Interviewer: A phenylalanine on a helix stands out at this site on the target, a DJ-1/PfpI family protein from Actinomycetes.

The target sequence is: MNVAIPLYPRFTALDAVGPYTVLAFAPGVTVTFVAGQAGPVADDHGTLTINATAAYADLPAPDVIVVPGGSGTFDALSDEALVTWIRQAHEHTRWTTSVCSGSLLLGAAGLLEGLPATSHWGCWTCSRPTGPSR

The starting binder, a nanobody, is: QVQLQESGGGLVQAGGSLRLSCAASGSITSDNIMGWYRQAPGKQRELVAAINDDDRTTYANSVKGRFTISRDNAANTVYLQMNSLKPEDTAVYYCNVYLETGGGGFRVYWGQGTQVTVSS

The predicted pose of the binder on its target:
């Protein structure tokens, strides 16, 4: 089971590390940090970085997405690569989830139409049987 | 509950301008984000512009320099000034508001949309 956690400038470190810590030790689970390009991404204070080991194109169909929040979430609303990746990858996920303000990015991807948004790192927008919108 | 009403759409020739308005009614929390999205036929809904309660703005790359988002906090109204319009700007334009709620939840409210058509 592949879990993708997208990182973007000024994400909240706990929103990424919390889900990573819970999931990474589960049997059969692989957690990958992804970004617009592979490399270090700084948290909302700039003092901590997490290395994204993959770009969005390297992981087009994860089983689970966990979108962190942060002080950078507002600016990330216009990050077309991130929003497009969330939207397209969601067609293949079992679960598409967010933490805190990360739900704004799910909203920007169009995933919350007719659904309540959540700031909890629980699971809310999941595997509707992937009925492709034609 | 929040209700959103868009206005100002219509038909305009390329190079022209339109100003969209979206009035929000109901309970609006102080930490909110208002935005404009658009959806062209056969395409996904996409962000055009957003503005937070500190008047910080963000824009899609395709509209930077041509569109300006602004808000009137006293009227709970968001505006989109669209200049130098192109046929590819033709879409239904939706406003939204993103509100923090007590208990750590968020709510997203959408308007019903207003059609913008740019003729060549």

Numbering sequentially along each chain, how do they meet?

Designer: That phenylalanine, target F74, is surrounded by binder I33 from CDR1 and A50, N52, R56 and T58 from CDR2. CDR3 reaches target S101 and L104, and the framework adds further contacts. All structures and binding outcomes here are computed, not measured.

Interviewer: With that binder as the reference, should I expect A to V at position 50 and I to Y at position 51 to leave binding intact, or change it?

Designer: Change it, much for the worse, the prediction says. Binder A50 rests against target F74, which I51 only grazes. The mutant has no reliable placement, so crowding is a guess, and neither swap can be singled out.

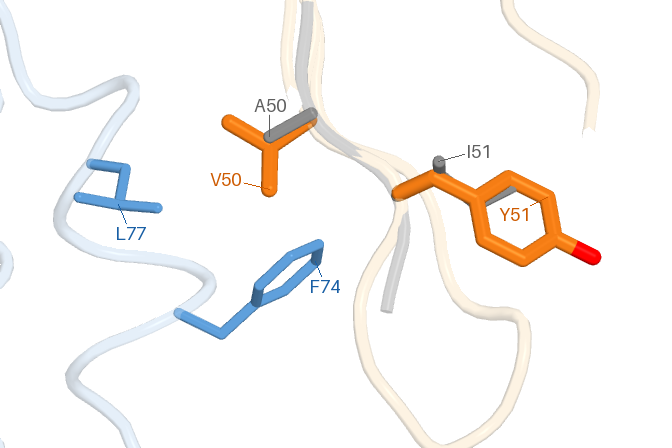
A to V at position 50 and I to Y at position 51, overlaid on the reference pose near target F74 and L77, with old side chains gray, new ones orange and target residues blue. Here and below, any dashes link polar atoms that lie close in one sampled model; a bond that most other predictions lack is treated as absent in the text.

Interviewer: Is binding lower or higher after T to H at position 58, Y to S at 98 and G to S at 105?

Designer: Lower, as modelled. In a different pose, binder H58 meets target F74 and L77 but lacks threonine's hydrogen bond to S78. Binder S98 loses tyrosine's hydrogen bond to the target L104 backbone and most of its packing, while S105 just brushes target C100. Removing the ring may leave a gap.

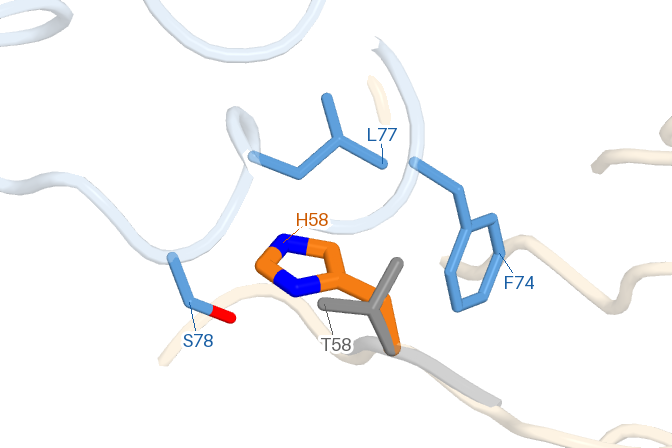
T to H at position 58 near target F74, L77 and S78, with the old binder overlaid on the new pose.

Interviewer: Would a mutant with N to M at position 52, T to V at 58 and Y to F at 98 beat the reference?

Designer: Probably not; it is predicted to fall far short. In the reference, binder N52 and T58 flank target F74, and T58 and Y98 make hydrogen bonds to the target. Each swap removes a polar group, but without a credible pose the cause stays open.

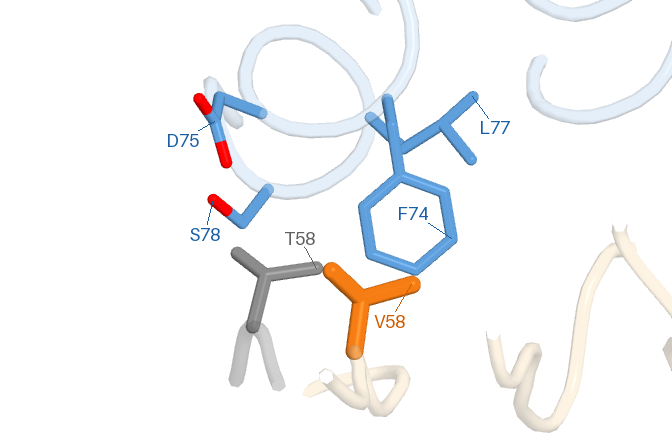
T to V at position 58, beside target F74, D75, L77 and S78.

Interviewer: Do I to F at position 33 and I to L at 51 make the association less stable?

Designer: Yes, far less stable in the prediction. Binder I33 spans target F74 and L104, whereas I51 is marginal. No dependable pose emerges; perhaps a rigid ring cannot fit where isoleucine does.

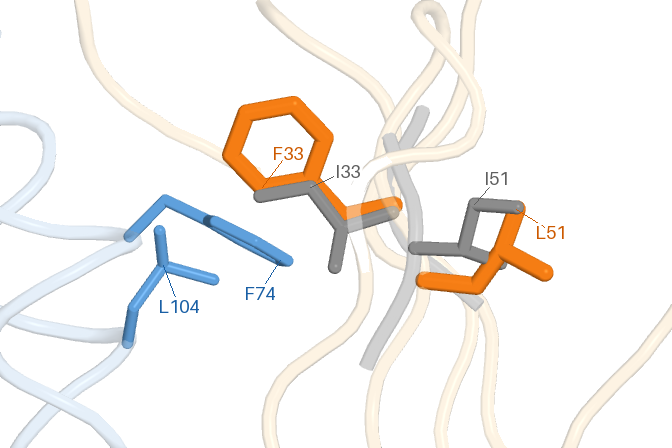
I to F at position 33 and I to L at 51, near target F74 and L104.

Interviewer: Should I expect binding to stay intact with I to D at position 33 and R to G at 56?

Designer: No, expect a large change for the worse. Aspartate brings charge to a greasy contact, and glycine removes binder R56's packing against target F74 and salt bridge to D75. Either could explain why the mutant has no clear placement.

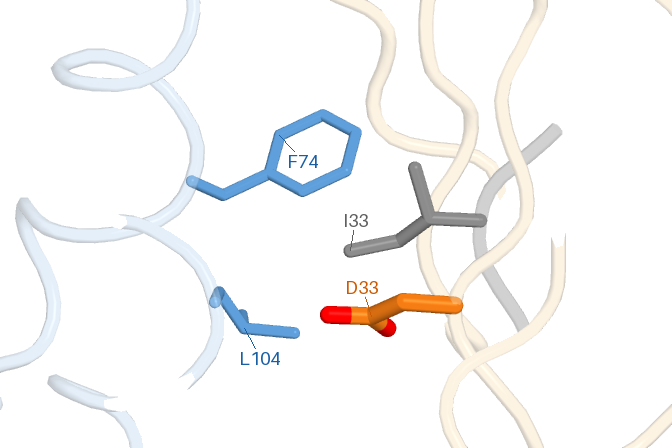
I to D at position 33, beside target F74 and L104.

Interviewer: Is binding lower or higher after A to V at position 50, N to F at 52 and T to L at 57?

Designer: Much lower, by prediction. Binder A50 and N52 already sit against target F74, with T57 at the fringe. All three grow, possibly overfilling that space, though the pose is too uncertain to tell.

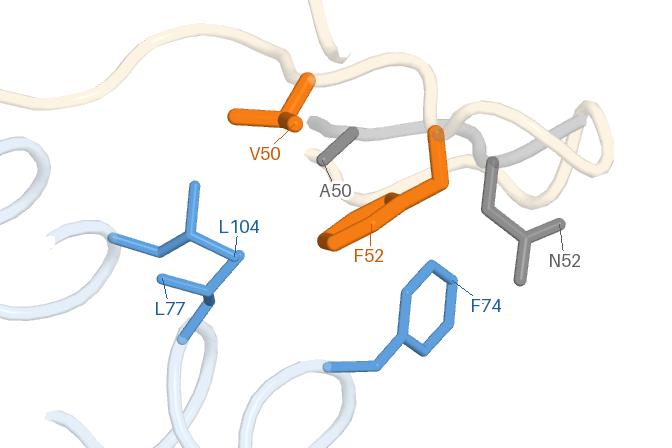
N to F at position 52 and A to V at 50, near target F74, L77 and L104.

Interviewer: If built, would T to V at position 58 alone beat the reference?

Designer: Most likely, yes; predicted binding improves, making this the reference. The pose shifts, and binder V58 keeps target F74 while giving up the hydrogen bond to S78. Valine has a methyl in place of threonine's hydroxyl, which plausibly suits the nonpolar ring. So a helpful swap was hidden in an earlier losing trio.

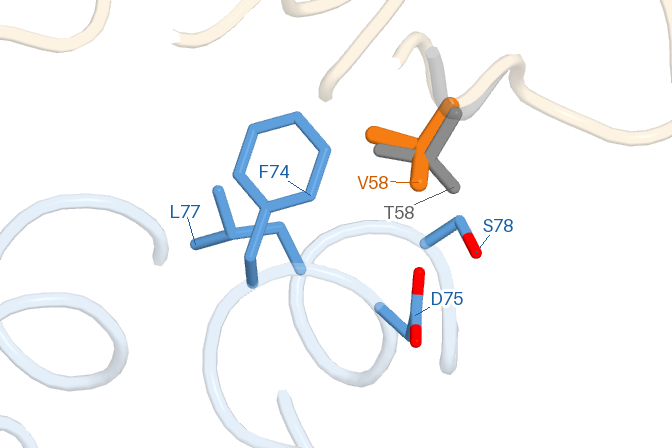
T to V at position 58, with target F74, D75, L77 and S78.

Interviewer: Do R to L at position 56, T to M at 57 and F to S at 106 destabilize the association?

Designer: Yes, computed stability drops sharply. Binder R56 pairs with target D75, and T57 hardly participates. Binder F106 lies against target S101 and L104, with backbone hydrogen bonds to target S103 and A117. Losing both charge and ring may be why no convincing pose remains.

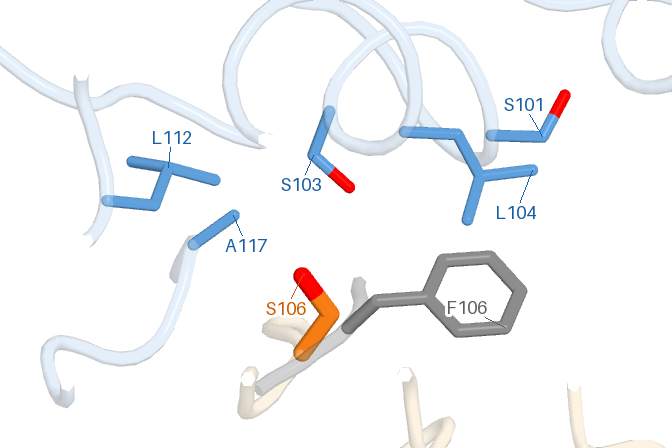
F to S at position 106, overlaid on the reference pose near target S101, S103 and L104.

Interviewer: Should I expect G to S at position 103 and G to D at 105 to change binding?

Designer: Yes, for the better in the prediction, and both swaps join the reference. The glycines only skim the target. Now binder D105 nestles against target C123 and binder S103 brushes target T125, although binder R45 loses its salt bridge to target E113. Replacing flexible glycines may also steady CDR3.

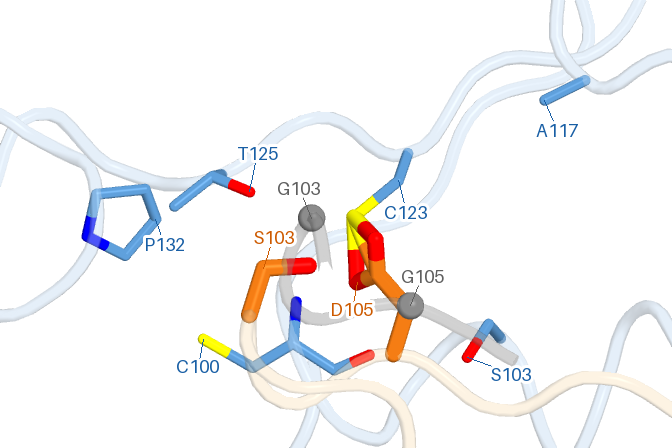
G to D at position 105 and G to S at 103, near target C100, C123 and T125.

Interviewer: Is binding lower or higher after A to F at position 50, D to Y at 105 and F to M at 106?

Designer: Far lower, as computed. These swaps alter the binder's contacts with target F74, C123 and L104 together, leaving no trustworthy pose. Bulk at binder position 50 is again a suspect, though not isolated.

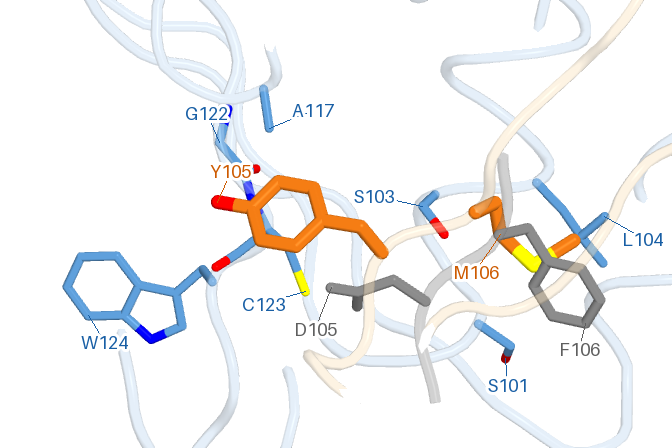
F to M at position 106 and D to Y at 105, overlaid on the reference pose near target S101, L104 and C123.

Interviewer: Would T to A at position 57 beat the reference?

Designer: Probably not; they are predicted to be about even, so the reference stays. Either side chain only grazes target F74. Contacts appear elsewhere, including binder R45's salt bridge, without evident benefit.

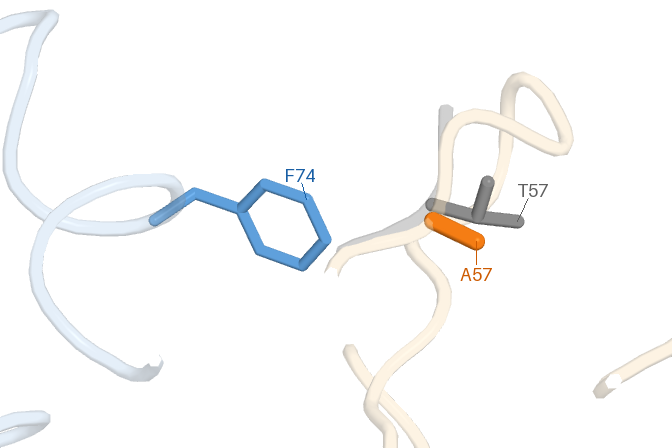
T to A at position 57, near target F74.

Interviewer: Do I to M at position 51, T to A at 57 and F to Y at 106 make the association less stable?

Designer: No, modelled stability is about the same, and the reference stands. Binder M51 and A57 remain peripheral, and Y106 preserves phenylalanine's contacts, suggesting room for a hydroxyl. Binder A50 loses its contact with target F74.

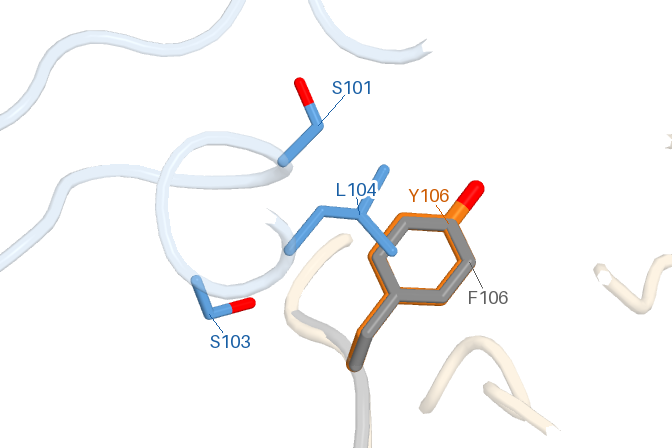
F to Y at position 106, beside target S101, S103 and L104.

Interviewer: Should V to T at position 58 and D to Q at 105 leave binding intact?

Designer: No, predicted binding gets far worse. Binder T58 regains its hydrogen bond to target S78, but Q105 has no lasting contact. The pose shifts, and binder F106 lets go of target S103 and L104. The restored bond apparently cannot compensate.

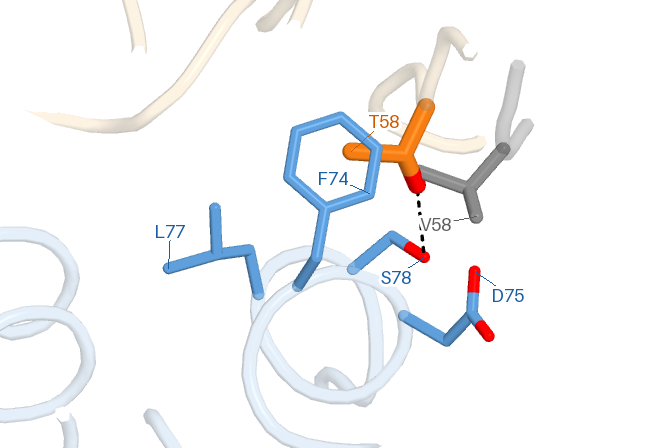
V to T at position 58, beside target F74, D75, L77 and S78.

Interviewer: Is binding lower or higher after Y to F at position 98, G to E at 102 and F to Y at 106?

Designer: Higher, by prediction, so this mutant becomes the reference. Binder F98 stays against target L104 and G107, without tyrosine's hydrogen bond to the A108 backbone. Binder Y106 keeps the old contacts, E102 finds no steady partner, and R45 regains target E113. These contacts don't reveal which swap helps.

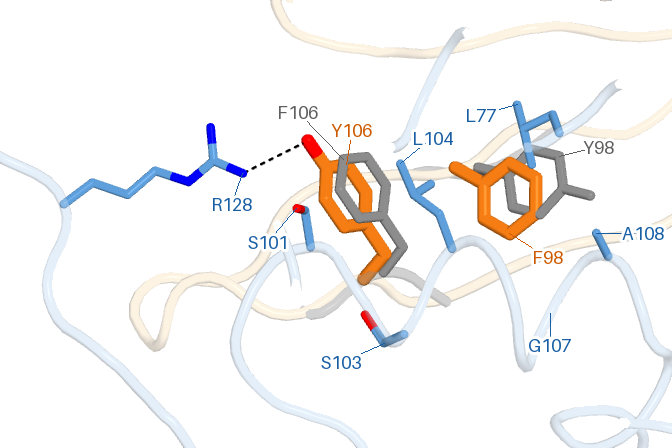
F to Y at position 106 and Y to F at 98, near target S101, L104, G107 and A108.

Interviewer: Would N to W at position 52, Y to S at 59 and Y to G at 106 beat the reference?

Designer: Probably not; it is expected to fall far short. Tryptophan may crowd target F74, while glycine removes the ring covering target S101 and L104. Binder Y59 only skims target S78. The mutant cannot be placed reliably, so these reasons are inferences.

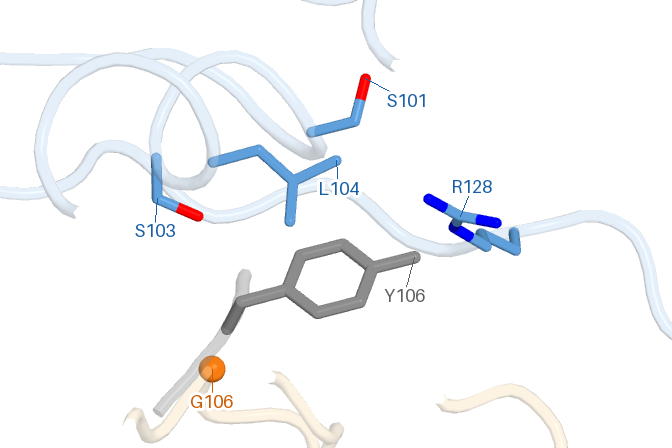
Y to G at position 106, overlaid on the reference pose near target S101, S103 and L104.

Interviewer: Which design comes out best overall?

Designer: The one carrying V58, F98, E102, S103, D105 and Y106, which is predicted to bind far better than the start, in a confidently modelled pose.

Its sequence is: QVQLQESGGGLVQAGGSLRLSCAASGSITSDNIMGWYRQAPGKQRELVAAINDDDRTVYANSVKGRFTISRDNAANTVYLQMNSLKPEDTAVYYCNVFLETESGDYRVYWGQGTQVTVSS

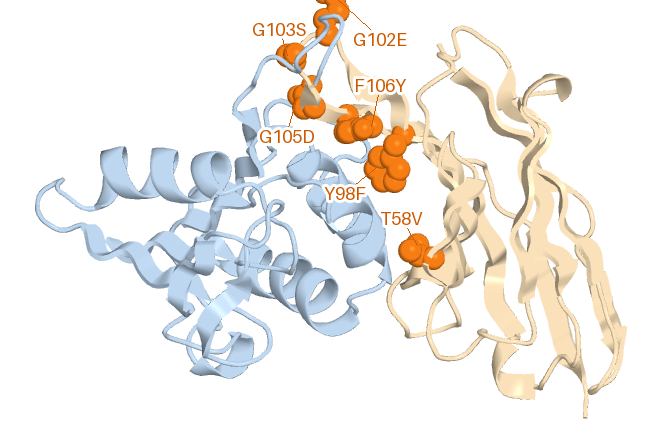
The whole final complex, with the target pale blue, the binder pale orange and side chains that differ from the start as orange spheres.

Interviewer: What does this target want from a binder?

Designer: The predictions favor a close fit around target F74, made by binder I33, small A50, N52 and nonpolar V58, with positive R56 reaching target D75. Only the valine's benefit is shown in isolation. They also favor aromatic rings at binder positions 98 and 106 against target L104, and serine at 103 with aspartate at 105 near target T125 and C123. Framework Y37, Q44, R45 and L47 extend the interface.

They argue against bulk at binder positions 50 and 52, a ring or charge at 33, and removing R56 or either CDR3 ring, though each warning rests on swaps made in combination.